Interviewer: What surface of the target does this antibody Fv cover?

Designer: A mostly helical face of L-rhamnose mutarotase from Pseudomonadota, where hydrophobic side chains lie among charged ones. All structures and outcomes here are computed predictions, not measurements.

Interviewer: The target sequence is: MKTFVRILDLKDDDRLIEEYKRHHKAVWPQVIQSLRKTGVIDMNIYAFGNRLVMLLATEDEYQPEDAFQQYLSFDPACVEWEEKMGQYQQPVPGAPPGAKWVSMECCFSLSDYQ

The starting design is: VH: QVQLVQSGAEVKKPGSSVKVSCKASGGSSFGSLFIISWVRQAPGQGLEWMGGILPILDVKNYAQKFQGRVTITADESTSTAYMELSSLRSEDTAVYYCARHELRGWPDVWGQGTTVTVSS VL: DIQMTQSPSSVSTSVGDRVTITCRASQDIFIFLAWYQQKPGKAPKLLIYDADKLQSGVPSRFSGSGSGTDFTLTISTLQPEDFATYYCQQKYDTPPTFGGGTKVDIK

Predicted complex (target, then binder):
């Protein structure tokens, strides 16, 4: 099992933030099914203000470089979903050009000690 | 700098089909997550979205009005998208535009347009 | 489908005038609206995206405002090259529908 932590911002507008959260209370079934086909075991998205943090758990075979394109290829609804959600989103400060979710570096792991 | 160049004007009879091409050149070919959309404009009328394609993955979406009559395809090796409209009628007389946008963006690059005239 | 209603359908005006064009959505589209300029025989050109963001290379005399259902494009000081037809487009829902257009003519 692999784990990833990723960050993304929403546009800093309270109505847009709440509408984004509302969409994620009833995610389209095709999106859920396609995420699982890429090897996602679990995904949790947390919000503080306009900052999102995703905790991602995946199968060992999961390929982070290919997963987004694979996900989009499984059902046209995924492209529509990502276009719709993309309108709420903006890059975090310092993100590489064209980046969406940016992976966070693990800078401390308690399990490395002892 | 991305440019979209479309095929030339066409004159068609009712009941026939037309296939319009849209070639991307310059700084970005079809190797990225860009969508090519097709939009038409009848003489003296407004703009109407017909559908689009994500060429790198061959994922398509069509406006319900055109489902069953429109086919949108892409050839990655030539960086060319195609729109084919079948069972043509006189009301299909229009200028057909292709446009490109990023997955999260708005159409910011447009082809020059292709005039299709359907007359009996 | 989300209907986009533009008004006025045309306006006759003079260089230097302030021009205001409106677009109304049939439902809440938040800020997911763009404005385009189209000259005769030419493809549309993106001016404003996400209701109020100016596209790169577009003069600052163009501005957009609004959210929800009511949106406005403003040309603060009309220039000779601004005589064109203007369209709004929503992208909140598929199909991404356009308004009927507003033709800006020289008086």
């Amino acid at each position: 099992m692999k784990t990833f932590v990723r960050i993304l911002d929403l546009k800093d507008d309270d109505r847009l933030i709440e509408e984004y959260k509302r969409h994620h209370k009833a995610v389209w079934p095709q999106v859920i099914q396609s995420l699982r086909k890429t090897g996602v075991i679990d995904m949790n998205i947390y919000a503080f203000g306009n900052r999102l943090v995703m905790l991602l758990a995946t199968e060992d075979e999961y390929q982070p470089e290919d997963a987004f394109q694979q996900y989009l290829s499984f059902d046209p609804a995924c492209v529509e979903w990502e276009e719709k959600m993309g309108q709420y989103q903006q890059p975090v400060p310092g993100a590489p050009p064209g980046a969406k979710w940016v992976s966070m570096e693990c800078c401390f792991s308690l399990s490395d000690y002892q | 700098q991305v440019q979209l160049v479309q095929s030339g004007a066409e004159v068609k009879k009712p009941g026939s089909s037309v296939k319009v091409s849209c070639k991307a050149s310059g700084g970005s070919s079809f190797g990225s997550l860009f969508i090519i959309s097709w939009v038409r404009q009848a003489p003296g009328q407004g703009l109407e979205w017909m559908g689009g394609i994500l060429p790198i993955l061959d994922v398509k979406n069509y406006a319900q009005k055109f489902q069953g009559r429109v086919t949108i395809t892409a050839d990655e090796s030539t960086s060319t998208a195609y729109m084919e409209l079948s069972s043509l009628r006189s009301e299909d007389t229009a200028v057909y535009y292709c446009a490109r946008h990023e997955l999260r963006g708005w159409p910011d690059v447009w082809g020059q347009g292709t005039t299709v005239t359907v007359s009996s | 489908d989300i209907q986009m209603t533009q008004s006025p359908s045309s306006v006759s005006t003079s260089v230097g005038d302030r021009v205001t064009i409106t677009c109304r959505a049939s439902q809440d589209i938040f800020i997911f609206l763009a404005w385009y300029q189209q000259k005769p025989g030419k493809a549309p050109k993106l001016l404003i995206y996400d209701a109020d963001k100016l596209q790169s290379g577009v003069p600052s005399r163009f501005s957009g405002s609004g959210s929800g259902t009511d949106f406005t494009l403003t040309i603060s000081t009309l220039q000779p090259e601004d005589f064109a037809t203007y369209y709004c487009q929503q992208k909140y829902d598929t199909p991404p529908t356009f308004g009927g257009g507003t033709k800006v003519d020289i008086k």

Numbering runs sequentially along each chain, and binder residues are marked heavy or light. Should heavy L103->A + light F32->V be avoided?

Designer: Yes, predicted binding drops sharply. In the starting design, heavy L103 in CDR-H3 rests against target F68, and light F32 in CDR-L1 against target L16, Q87 and Y88. The variant has no reliable pose. Smaller side chains probably leave gaps, though neither mutation can be blamed individually.

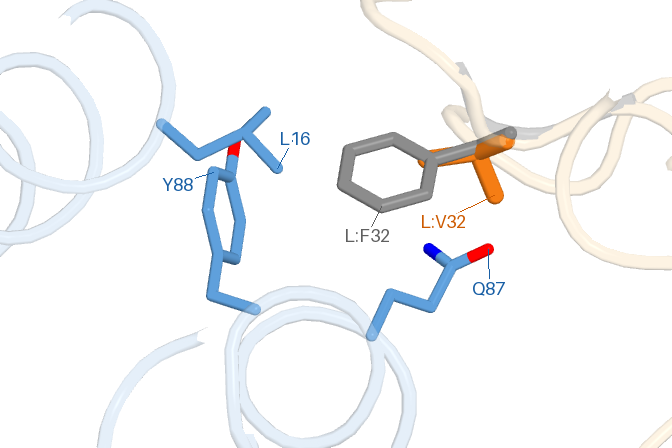
Light F32->V is overlaid on the earlier pose, with the old side chain gray, the new one orange and target L16, Q87 and Y88 blue. Dashes in these pictures mark polar contacts in a single prediction; only those that persist from model to model count as bonds in the text.

Interviewer: What does heavy L103->H + light T94->S do to binding?

Designer: It weakens predicted binding, and the pose is uncertain. Histidine is more polar than leucine and may suit target F68 less well. Light T94 in CDR-L3 only grazes target E80, but its replacement could also contribute.

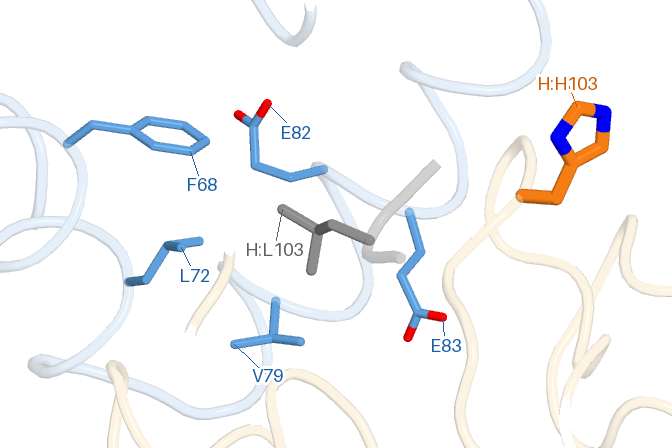
Heavy L103->H is overlaid on the earlier pose near target F68, L72 and E83.

Interviewer: Does light F30->W bind more strongly than the running best?

Designer: No, modelled binding is far weaker. Light F30 in CDR-L1 lies against target R15, L16 and E19. Tryptophan may be too bulky there, though no dependable pose confirms it.

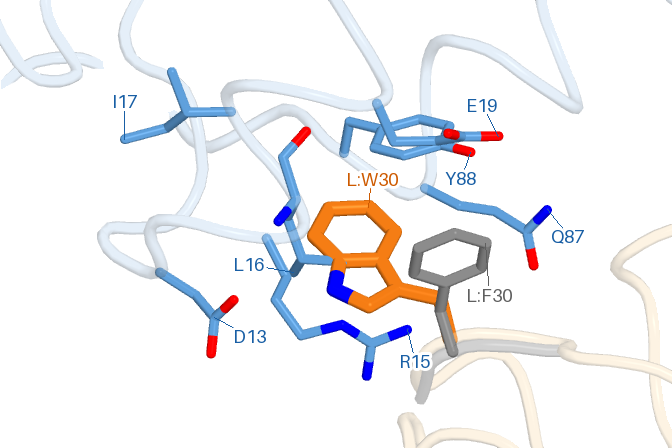
Light F30->W is overlaid on the earlier pose near target R15, L16 and E19.

Interviewer: Should heavy L54->I + heavy L103->A be avoided?

Designer: Yes, expected binding falls steeply, with no trustworthy pose. Heavy L54 in CDR-H2 only brushes target L72 and V79. Every variant replacing heavy L103 has fared badly, suggesting its contact with target F68 matters, but none changes it alone.

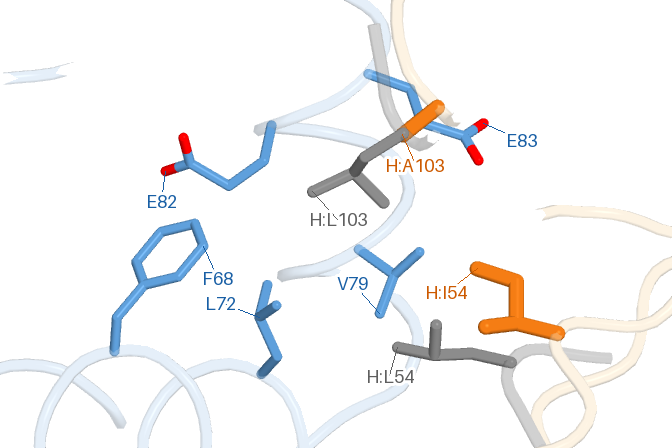
Heavy L54->I + heavy L103->A is shown with target F68, L72 and V79.

Interviewer: What does heavy V59->F + light T94->V do?

Designer: It weakens computed binding. Heavy V59 in CDR-H2 sits against target P76 and V79, where a ring may fit poorly, while light T94 loses its hydroxyl near target E80. With the pose unresolved, either could be responsible.

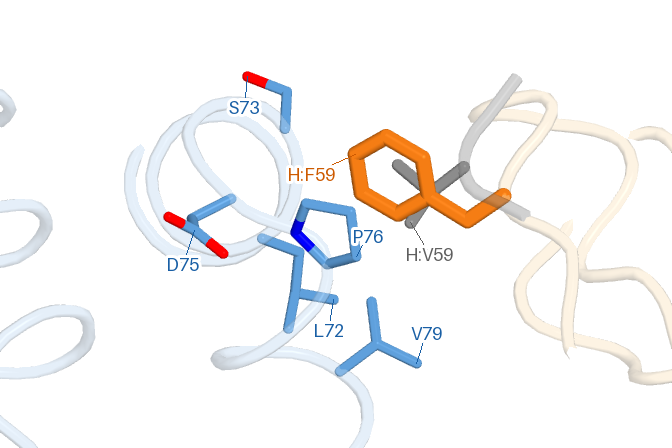
Heavy V59->F is shown with target L72, P76 and V79.

Interviewer: Does heavy L54->Y + light I31->Y bring stronger binding?

Designer: No, predicted binding weakens greatly. Light I31 in CDR-L1 originally meets target L16, and heavy L54 skims target L72 and V79. Large, polar-tipped tyrosines may crowd these hydrophobic spots, but the variant cannot be placed with confidence.

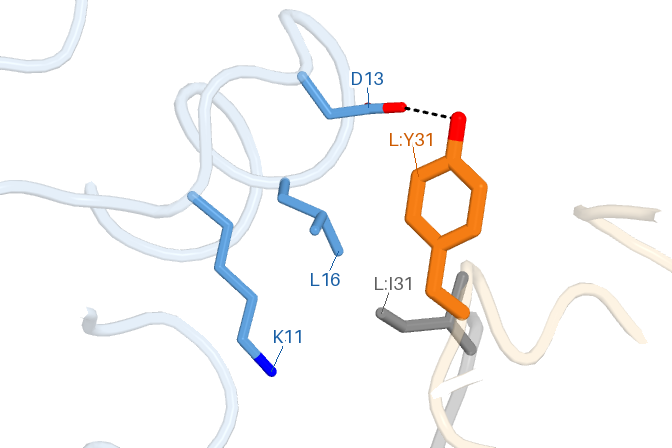
Light I31->Y is shown with target K11, D13 and L16.

Interviewer: Should heavy H101->K + light F30->L be avoided?

Designer: No, it greatly boosts predicted binding and becomes the running best. Heavy H101 in CDR-H3 hardly reaches target E83, whereas the longer, positive lysine forms a salt bridge with it. Light L30 keeps target L16 and E19 and trades R15 for Y88. Heavy R104 also gains a salt bridge to target E82 and a backbone hydrogen bond to target E83. Charge pairing and a compact leucine may both help, but their shares cannot be separated.

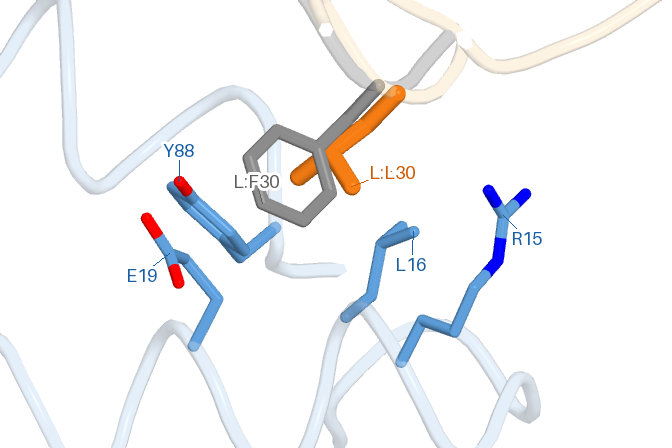
Light F30->L is shown with target R15, L16, E19 and Y88.

Interviewer: What does heavy R104->A do on that background?

Designer: It strengthens modelled binding and is carried forward. This CDR-H3 arginine pairs with target E82 but also sits near the positive target K100. Alanine gives up both, keeps the backbone hydrogen bond to target E83, and nestles against target E83 and G86. Light K91 gains another hydrogen bond to target Q87. Relief from repulsion plausibly outweighs the lost salt bridge.

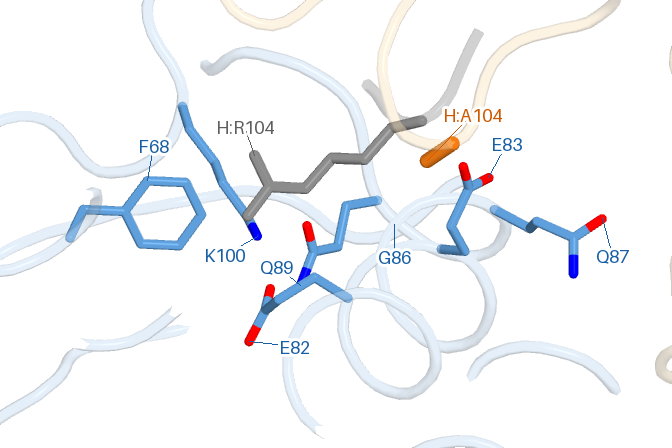
Heavy R104->A is shown with target E82, E83, G86 and K100.

Interviewer: Does heavy P55->A + heavy K60->A improve on the running best?

Designer: Yes, stronger binding is predicted, and both mutations stay. Neither CDR-H2 residue had a lasting target contact, and now heavy A60 merely grazes target P76. However, heavy L54 settles against target L72, and light T94 hydrogen bonds to target E80. The benefit may be indirect, through a shift in the loop.

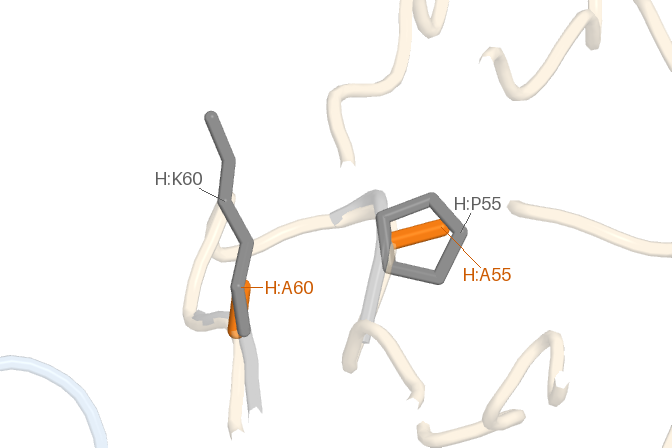
Heavy P55->A + heavy K60->A is shown with no target residue close enough to draw.

Interviewer: Should heavy G31->A + light K53->T be avoided?

Designer: Not necessarily; it is predicted to be neutral. These positions, in CDR-H1 and CDR-L2 respectively, make no persistent target contact before or after. The running best stands.

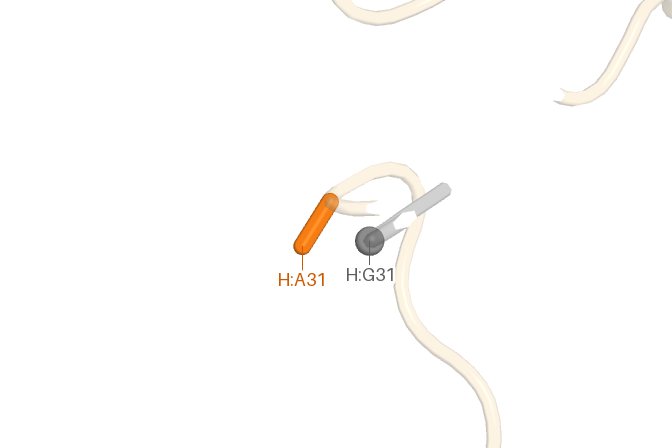
Heavy G31->A is shown with no target residue in drawing range.

Interviewer: What does heavy G31->A + light D52->S do?

Designer: Nothing notable; computed binding holds steady. Light D52 is in CDR-L2, and neither position engages the target with either residue. Neither mutation is kept.

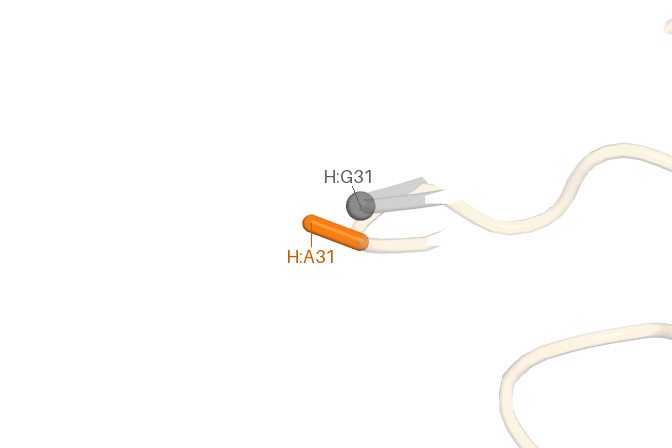
Heavy G31->A appears without any nearby target residue.

Interviewer: Does heavy N61->M + light K91->Y bring stronger binding?

Designer: No, predicted binding weakens, so the pair is dropped. Light K91 in CDR-L3 hydrogen bonds to target Q87, including through backbone; tyrosine keeps the packing but loses those bonds. In CDR-H2, heavy N61 brushes target P76, V79 and E80, while methionine leans on V79. Heavy A104 also loses its packing against target E83. The missing hydrogen bonds are a likely cause, though not an isolated one.

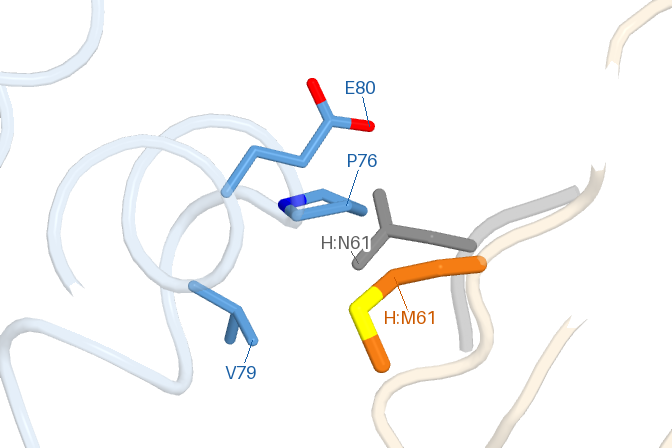
Heavy N61->M is shown with target P76, V79 and E80.

Interviewer: Should heavy V59->W be avoided?

Designer: Yes, expected binding drops, so valine stays. Tryptophan still covers target P76 and V79, but other contacts shift. Heavy L54 moves from target L72 to V79, heavy L57 gains target S73, heavy L33 loses target Q69, and light T94 loses its bond to target E80. The bulk seems to disturb the surrounding fit, consistent with the earlier phenylalanine variant.

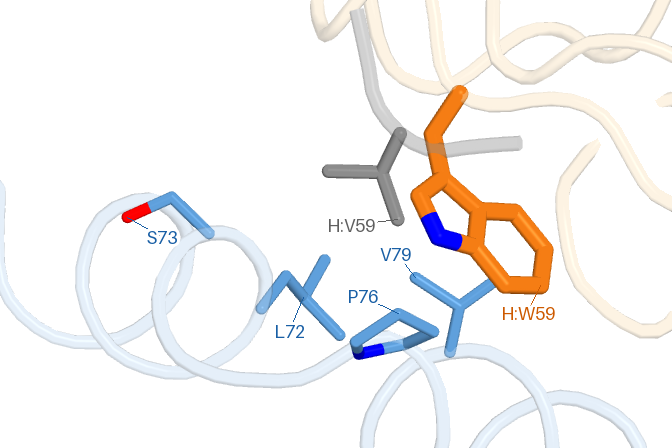
Heavy V59->W is shown with target L72, S73, P76 and V79.

Interviewer: What does light D52->S do alone?

Designer: Modelled binding is about the same. Neither aspartate nor serine holds a target contact, and the running best is unchanged.

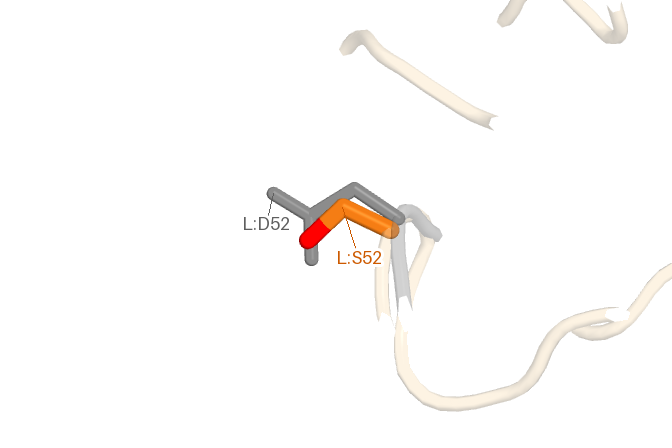
Light D52->S is shown with no target residue near enough to draw.

Interviewer: Which design is best overall?

Designer: The one carrying heavy P55->A + heavy K60->A + heavy H101->K + heavy R104->A + light F30->L. It is predicted to bind far better than the start, with a confidently modelled interface.

Its sequence is: VH: QVQLVQSGAEVKKPGSSVKVSCKASGGSSFGSLFIISWVRQAPGQGLEWMGGILAILDVANYAQKFQGRVTITADESTSTAYMELSSLRSEDTAVYYCARKELAGWPDVWGQGTTVTVSS VL: DIQMTQSPSSVSTSVGDRVTITCRASQDILIFLAWYQQKPGKAPKLLIYDADKLQSGVPSRFSGSGSGTDFTLTISTLQPEDFATYYCQQKYDTPPTFGGGTKVDIK

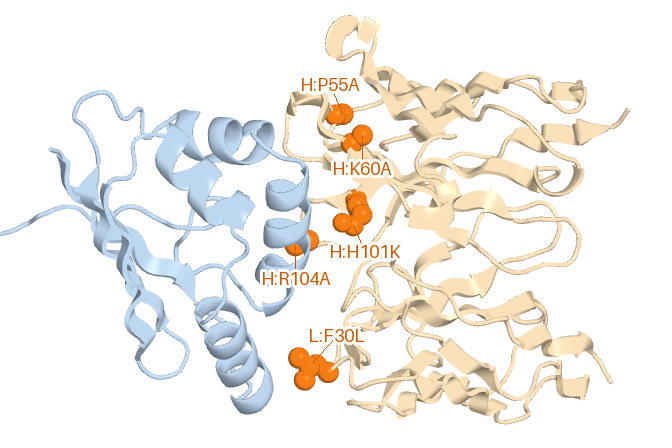
The final complex shows the target in pale blue, the binder in pale orange and side chains that differ from the start as orange spheres.

Interviewer: What does this target want from a binder?

Designer: The predictions favor hydrophobic cover on two patches. Aliphatic heavy L33, L54, L57, V59 and L103 cover the region around target F68, L72, P76 and V79. Light L30, I31 and aromatic F32 cover the region around target L16 and Y88.

They also favor matched polar partners. Heavy K101 pairs with target E83, light D50 with target K11, and light D93 with target K84, while light K91, Y92 and T94 hydrogen bond to target Q87, E19 and E80, respectively. Near target K100, heavy position 104 does better with small, uncharged alanine than with arginine.

They disfavor tryptophan at light position 30 and heavy position 59. Replacing heavy L103 or light I31, F32 or K91 also looks risky, though that evidence comes only from paired mutations.